Biochemist: How does a binder grip a surface where exposed aromatic rings lie among charged and polar side chains? That is the problem posed by cold shock-like protein CspA from Bordetella parapertussis.

The target is: METGVVKWFNAEKGYGFITPEAGGKDLFAHFSEIQANGFKSLEENQRVSFVTAMGPKGPQATKIQIL

The starting nanobody is: QVQLVESGGGLVQAGGSLRLSCAASGRTSSILAMGWYRQAPGKQRELVAAIYWDGSTLYGDFVKGRFTISRGNAKNTVYLQMNSLSVEDTAVYYCAADDWDKVWRDQTPSSLFAYWGQGTQVTVSS

Folding the sequences together gives this model.
């Protein structure tokens, strides 16, 4: 389990990127991975926890929780 | 690198239904999402519906269950079933798609989808 900060998230496109606090490249974040009841969205600068996994074309954040 | 061709637009009476189709060609294996935007006269372009590589879907708030996006067997074609149409749905409907490679390369906020069709007119008469 890792932590990071939402770089940006576009609710109309349903995705964005998370910057890991530990460093490294930003991670793709899709709305389907957000662990929330109801509307699944993120806001710039929100702190989150996640699990890094390999997506179809590169690393992505999974099991995203707003902290 | 991806070409999108819409079809199925036209004139329909209020309360009626219409089904739009969009076929993608070219480098389709890296498509992240396909979907539909619309633009009515004097309004900004707005998301109608999108379907993603994992089958998840996203709809604009104004849809309110009236429209359904789906993907064909080959996964290079998407459909928009539009029911309970009203005059307020009159617009040019654009097929649009996003590309994994471009998303990773650019990583920019608030960008529109990478590829766009020429649009198909939907006109709802009262």
């Amino acid at each position: 389990m890792e932590t990071g900060v939402v770089k940006w998230f576009n609710a109309e496109k349903g995705y964005g990127f998370i910057t890991p606090e530990a460093g490294g490249k930003d991670l793709f974040a899709h709305f389907s991975e957000i662990q929330a009841n109801g509307f699944k969205s993120l806001e710039e600068n929100q702190r989150v926890s996640f699990v890094t996994a390999m997506g179809p074309k590169g690393p992505q954040a999974t099991k995203i929780q707003i902290l | 690198q991806v070409q999108l061709v819409e079809s199925g637009g036209g004139l329909v009476q209020a309360g009626g239904s219409l089904r739009l189709s969009c076929a993608a060609s070219g480098r389709t294996s890296s498509i992240l999402a396909m979907g539909w935007y619309r633009q009515a006269p004097g309004k900004q372009r707005e998301l109608v519906a999108a379907i993603y590589w994992d089958g998840s879907t996203l709809y604009g708030d104004f849809v309110k269950g009236r429209f359904t996006i789906s993907r064909g067997n080959a996964k290079n074609t998407v459909y928009l079933q539009m029911n309970s149409l009203s005059v307020e749905d009159t617009a040019v409907y654009y097929c649009a798609a996003d590309d994994w490679d471009k998303v990773w390369r650019d990583q920019t906020p608030s960008s529109l989808f990478a590829y766009w069709g020429q649009g198909t007119q939907v006109t709802v008469s009262s």

Structural biologist: Every structure and binding effect we discuss is predicted by computation, not measured. Numbering runs sequentially along each chain, not by an antibody scheme. Initially, the binder's CDR3 loop covers target Trp8, Tyr15, Phe17 and Phe28, while CDR2 meets target His30 and Phe31. Each step edits the best design so far, the incumbent.

Biochemist: What does S29D+A114D do?

Structural biologist: It is predicted to be harmless but no help, so the starting design stays. Neither position, in CDR1 and CDR3 respectively, keeps a steady hold on the target before or after.

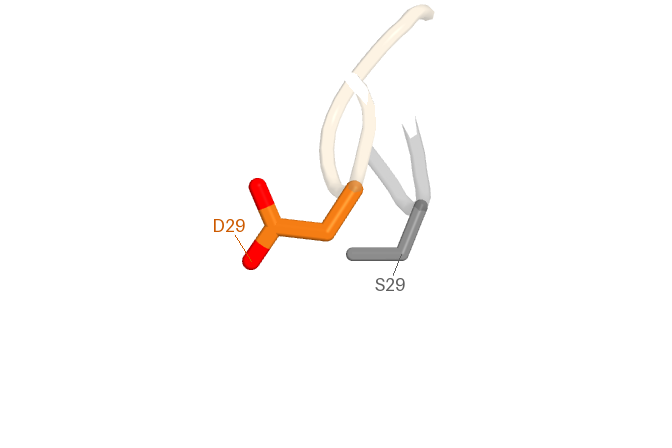
S29D, with the old side chain gray and the new orange; target residues, blue in close-ups, are too distant to appear. Here and below, any dashes link polar atoms that lie close in one sampled model; the text goes by what most predictions agree on, which may be fewer bonds.

Biochemist: And W104F+T108M+P109I, in CDR3?

Structural biologist: Predicted binding is far weaker, and the edits are dropped. Binder Trp104 lay against target Phe17, Phe28 and Lys57 through Pro59, while Pro109 rested on target Trp8 and Thr108 grazed it. The variant cannot be placed reliably, and no single edit can be blamed.

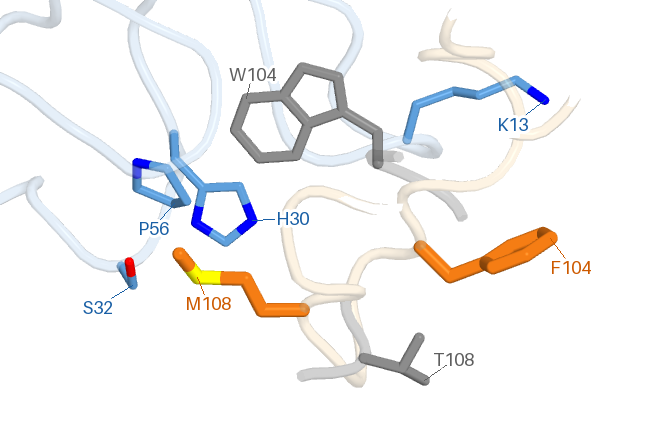
W104F+T108M near target Lys13, His30, Ser32 and Pro56, with the old binder overlaid on the new pose.

Biochemist: What about Q107N, in the same loop?

Structural biologist: The modelled interaction gets stronger, making this the incumbent. Asn107 keeps glutamine's backbone hydrogen bond to target Trp8 and its contact with Phe17, and adds side-chain hydrogen bonds to target Trp8 and Asp26. The shorter amide seems better placed to reach them.

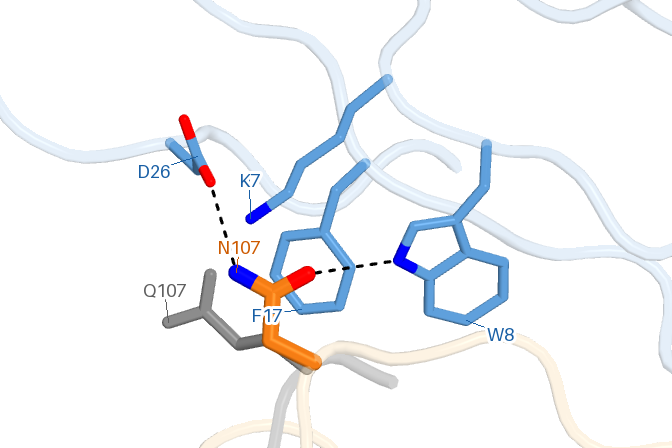
Q107N with target Lys7, Trp8, Phe17 and Asp26.

Biochemist: How does D101Y+N107L fare?

Structural biologist: It is predicted to destabilize the complex greatly and is discarded. In CDR3, Asp101 only brushed target Lys57, whereas Asn107 made side-chain hydrogen bonds that leucine cannot. That loss may matter, but the edits come together and give no trustworthy pose.

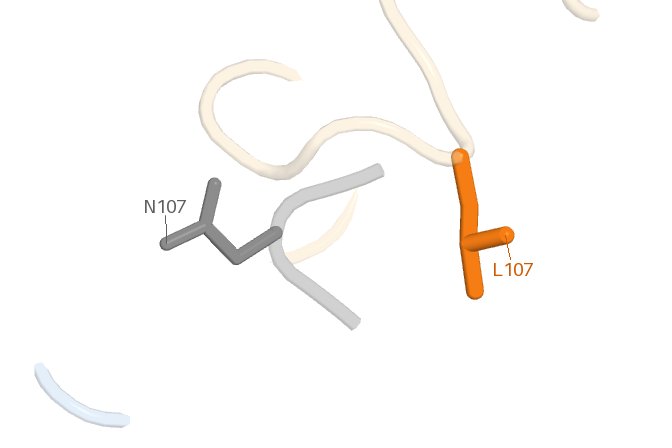
N107L, with the old binder overlaid on the new pose and no target residue in range.

Biochemist: What happens with W100N?

Structural biologist: The modelled interface deteriorates, so tryptophan stays. Its rings extend from CDR3 across target Phe28, Pro56 and Lys57. Asparagine reaches only Lys57, hydrogen bonding to its backbone. New CDR1 contacts with that lysine apparently cannot replace the broad aromatic surface.

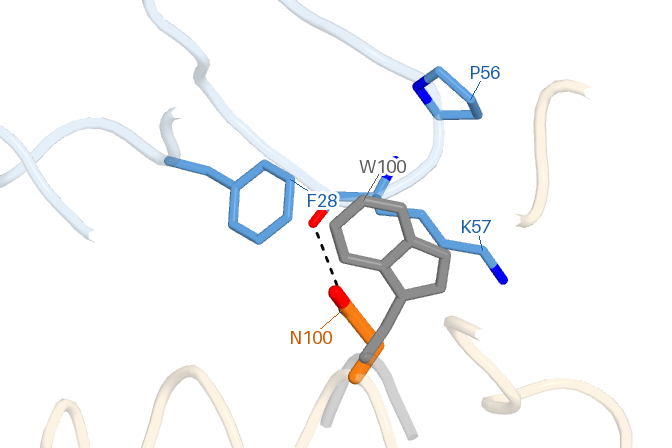
W100N with target Phe28, Pro56 and Lys57.

Biochemist: And Y52H, in CDR2?

Structural biologist: It is predicted to be helpful and is carried forward. Like tyrosine, histidine bonds to the target's Lys13 backbone and lies against His30 and Phe31. Its smaller, nitrogen-bearing ring also hydrogen bonds to His30, while binder Leu47 and Ser56 gain contacts with target Glu12 and Phe31, suggesting a closer fit.

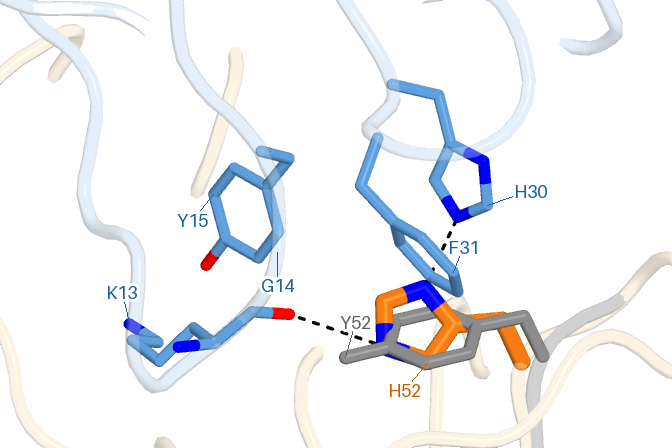
Y52H with target Lys13, Tyr15, His30 and Phe31.

Biochemist: What does the reversal N107Q do now?

Structural biologist: Predicted binding is about the same, and Asn107 stays. Glutamine gives up the side-chain bonds to target Trp8 and Asp26 but gains a backbone bond to target Lys7. Asparagine's earlier advantage may therefore depend on its surroundings.

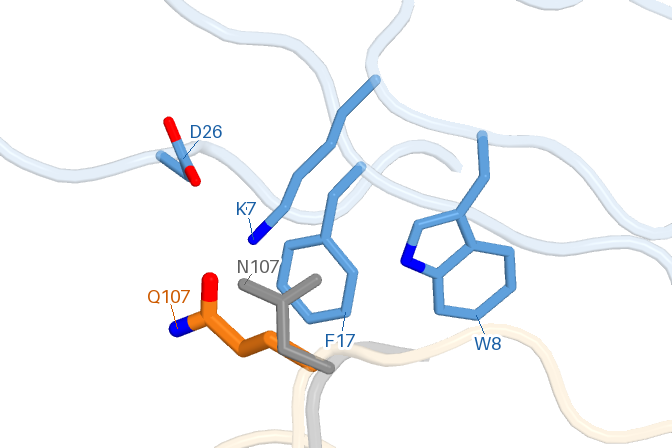
N107Q with target Lys7, Trp8, Phe17 and Asp26.

Biochemist: And H52Y+N107Q+A114D?

Structural biologist: The modelled interaction gets much weaker, so the incumbent stands. The side-chain bonds to target His30, Trp8 and Asp26 disappear, as do the contacts gained by binder Leu47 and Ser56. Binder Asp114 finds no steady partner. Losing bonds in both loops may be costly, though each edit's share is unknown.

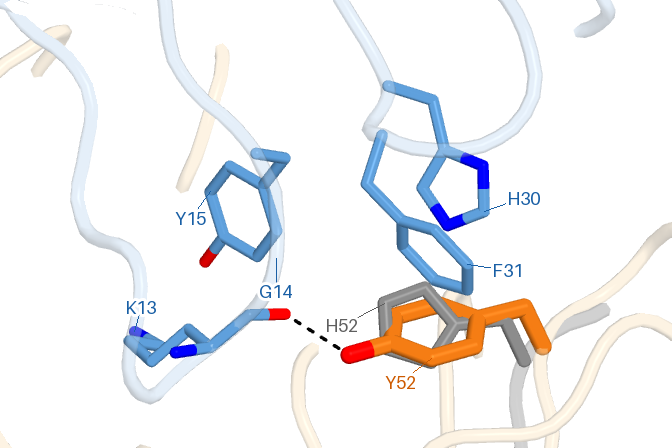
H52Y with target Lys13, Tyr15, His30 and Phe31.

Biochemist: What comes of W100F?

Structural biologist: It is predicted to be harmful and is not kept. Phenylalanine still touches target Phe28, Pro56 and Lys57, but binder Trp104 loses target Phe17 and Pro59, and binder Asn107 loses target Lys7. The larger ring may help hold the rest of CDR3 in position.

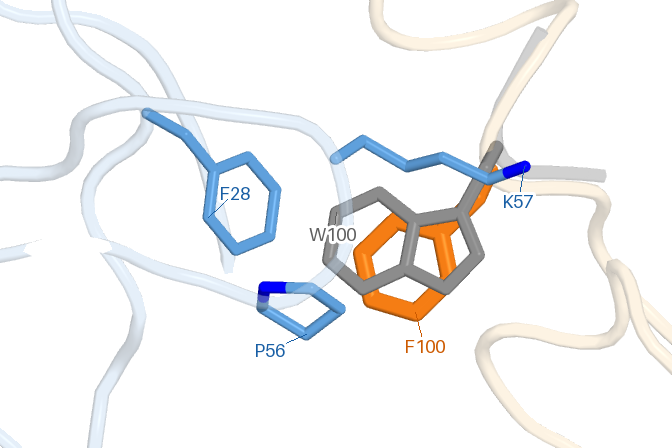
W100F with target Phe28, Pro56 and Lys57.

Biochemist: How about L58H+N107V+T108V?

Structural biologist: The modelled interface deteriorates sharply, and none is retained. Binder Leu58, in CDR2, rested on target Phe31, and Thr108 skimmed target Trp8. Valine cannot reproduce the side-chain bonds of binder Asn107, but without a dependable pose that explanation is conjecture.

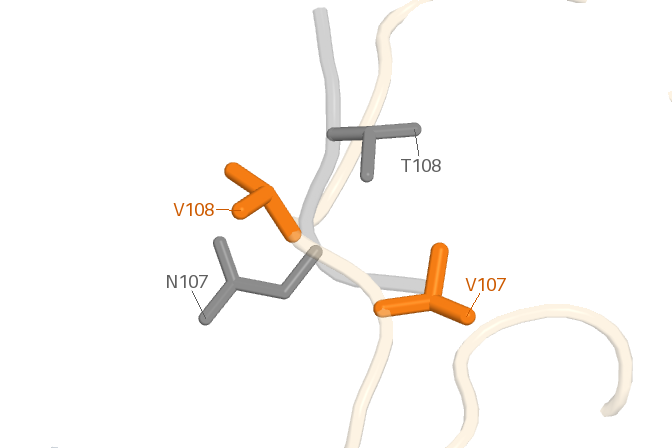
N107V+T108V, with the old binder overlaid on the new pose and no target residue in range.

Biochemist: What does H52Y+T108R give?

Structural biologist: Much weaker predicted binding, leaving the incumbent in place. Tyrosine again lacks the bond to target His30, and binder Leu47 and Ser56 again lose their contacts. Arginine, like threonine, hardly reaches target Trp8. The contacts point toward position 52 without clearing the arginine.

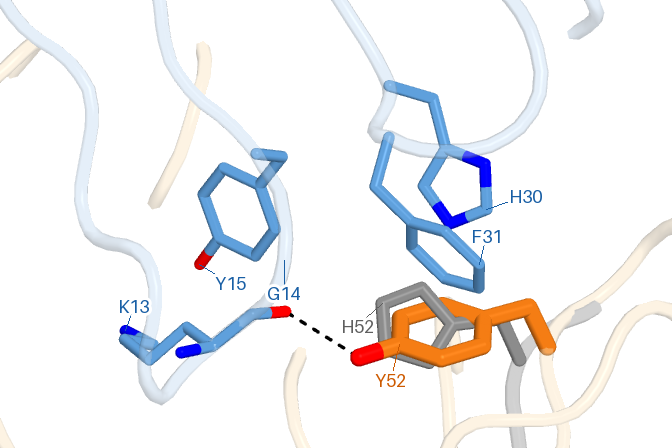
H52Y beside target Lys13, Gly14, Tyr15, His30 and Phe31.

Biochemist: And H52F+W53Y+L112G?

Structural biologist: The combination is predicted to stabilize the complex and becomes the incumbent. Binder Phe52 loses histidine's hydrogen bonds but sits against target Lys13, His30 and Phe31. Its neighbour Tyr53 keeps tryptophan's contacts with target Phe28, His30 and Pro56 and adds a hydrogen bond to Gln60, plausibly compensating. In CDR3, position 112 only grazes target Lys13 either way. No edit earns the credit alone.

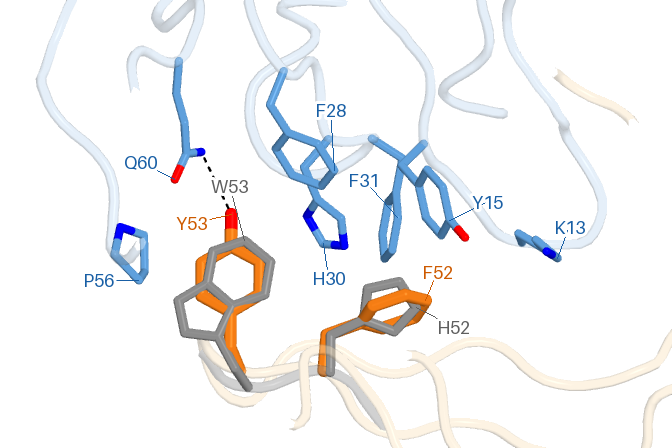
H52F+W53Y with target Lys13, Phe28, His30, Phe31, Pro56 and Gln60.

Biochemist: What about F52H+T108S?

Structural biologist: The modelled interface improves, and both edits are kept. Histidine restores the bonds to the target's Lys13 backbone and His30 while still touching Phe31. Serine, like threonine, just brushes target Trp8. The restored bonds are the likelier cause, although serine may contribute.

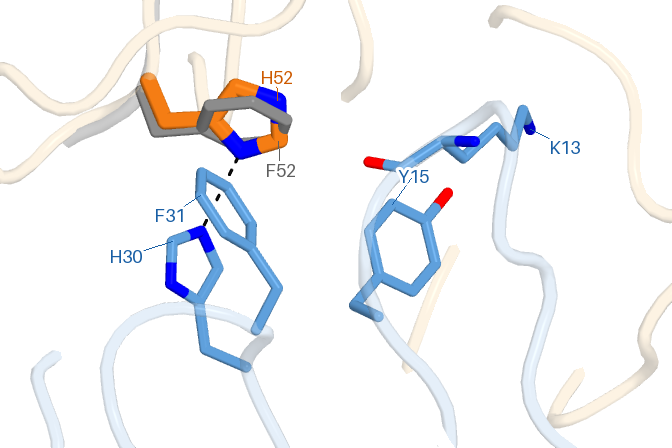
F52H with target Lys13, Tyr15, His30 and Phe31.

Biochemist: How does S29D+N107Q+S108R turn out?

Structural biologist: Predicted binding is weaker, so it is set aside. Glutamine again trades side-chain bonds to target Trp8 and Asp26 for a backbone bond to Lys7. Binder positions 29 and 108 remain marginal contacts, while hydrogen bonds to target Asn10 and Lys13 rearrange and one to Glu12 is lost. The cause cannot be isolated.

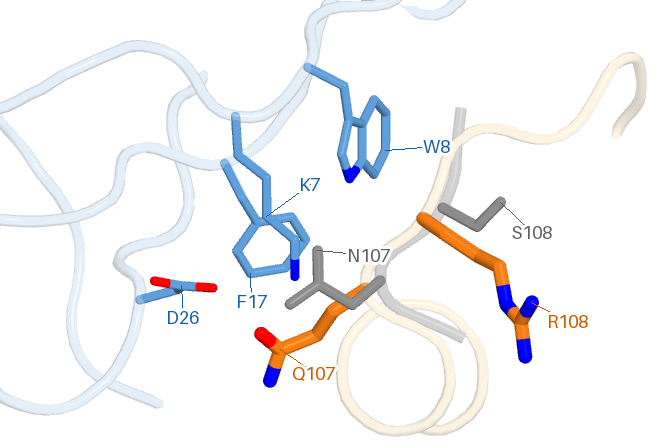
N107Q+S108R with target Lys7, Trp8, Phe17 and Asp26.

Biochemist: And D54Y+W104I?

Structural biologist: The pair is predicted to be very harmful and is dropped. Isoleucine retains only target Phe17, losing Phe28, Gly58 and Pro59. In CDR2, tyrosine exchanges aspartate's bond to target Ser32 for contact with Pro56 and a bond to Gln60. Binder His52 and Tyr53 also lose contacts, suggesting that both loops are disturbed.

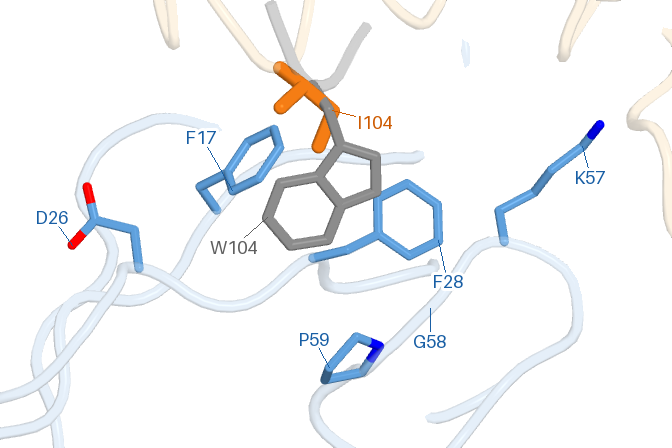
W104I with target Phe17, Phe28, Gly58 and Pro59.

Biochemist: What happens with H52A+W104A+N107W?

Structural biologist: The modelled interaction gets far weaker, and the incumbent remains. The alanines remove rings that met target His30, Phe31, Phe17 and Phe28, while tryptophan puts bulk where a small amide bonded to target Trp8 and Asp26. Any of these could matter, and no reliable arrangement emerges.

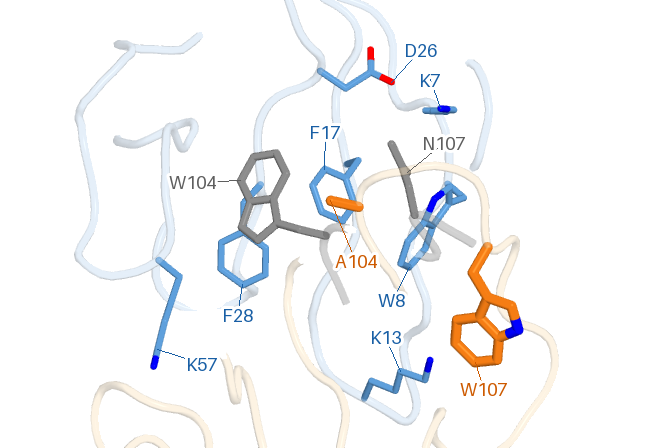
W104A+N107W near target Trp8, Phe17, Asp26 and Phe28, with the old binder overlaid on the new pose.

Biochemist: What does L58K do?

Structural biologist: It is predicted to be harmless, with no clear gain, so leucine stays. Lysine keeps the contact with target Phe31, stretches along Glu12 through Gly14 and bonds to the Ala11 backbone. The cost of ordering and partly desolvating a flexible, charged chain may cancel those additions.

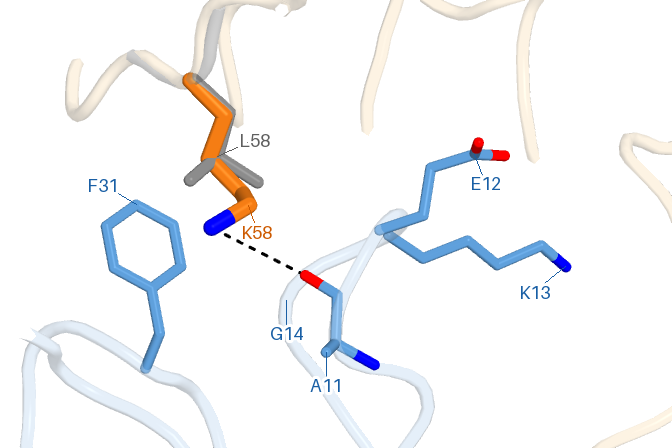
L58K with target Ala11, Glu12, Lys13, Gly14 and Phe31.

Biochemist: And W104R?

Structural biologist: Predicted binding is essentially unchanged, and tryptophan is retained. Arginine leaves target Phe17 and Phe28 but hydrogen bonds to the backbone of Lys57, Gly58 and Pro59. Its guanidinium group suits backbone carbonyls, which may offset both the lost packing and the lost salt bridge between binder Asp98 and target Lys13.

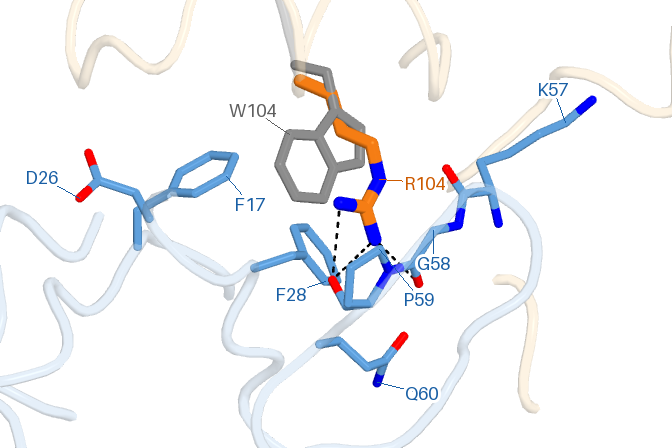
W104R with target Phe17, Phe28, Lys57, Gly58 and Pro59.

Biochemist: Which design is best overall?

Structural biologist: The one carrying Y52H+W53Y+Q107N+T108S+L112G, with a confidently modelled interface and far stronger predicted binding than the start.

Its sequence is: QVQLVESGGGLVQAGGSLRLSCAASGRTSSILAMGWYRQAPGKQRELVAAIHYDGSTLYGDFVKGRFTISRGNAKNTVYLQMNSLSVEDTAVYYCAADDWDKVWRDNSPSSGFAYWGQGTQVTVSS

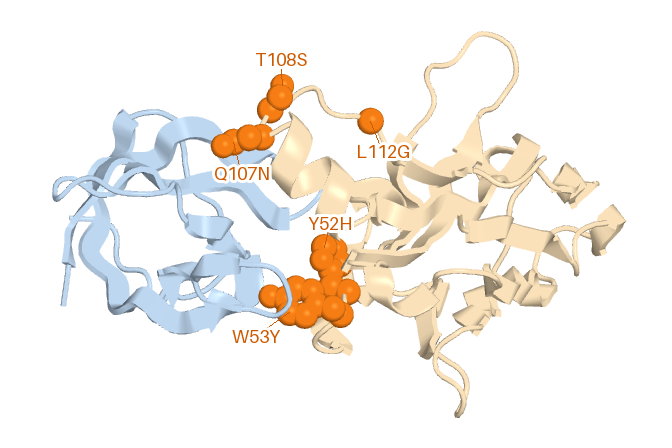
The final complex, target pale blue and binder pale orange, with side chains that differ from the start as orange spheres.

Biochemist: So what does this target want from a binder?

Structural biologist: The predictions favor broad packing over its aromatic face, with hydrogen bonds around the edge. Binder Leu32, Trp100, Val103 and Trp104 together cover target Tyr15, Phe17 and Phe28. At binder position 100, tryptophan is preferred to phenylalanine or asparagine. Position 104 accepts tryptophan or arginine, both large, and 58 accepts leucine or lysine.

At the edge, they favor histidine at 52, bonding to target His30 and the Lys13 backbone, and an amide at 107, preferably asparagine, beside target Trp8 and Asp26. Binder Tyr53 adds a bond to target Gln60, though its benefit is never isolated. Binder Asp98 pairs with target Lys13 but is never varied.

They argue against returning tyrosine to 52, shrinking the side chains at 100 or 104, or putting a hydrophobic residue at 107, although the warnings about 104 and 107 rest on combined edits. Extra contacts alone do not ensure stronger predicted binding.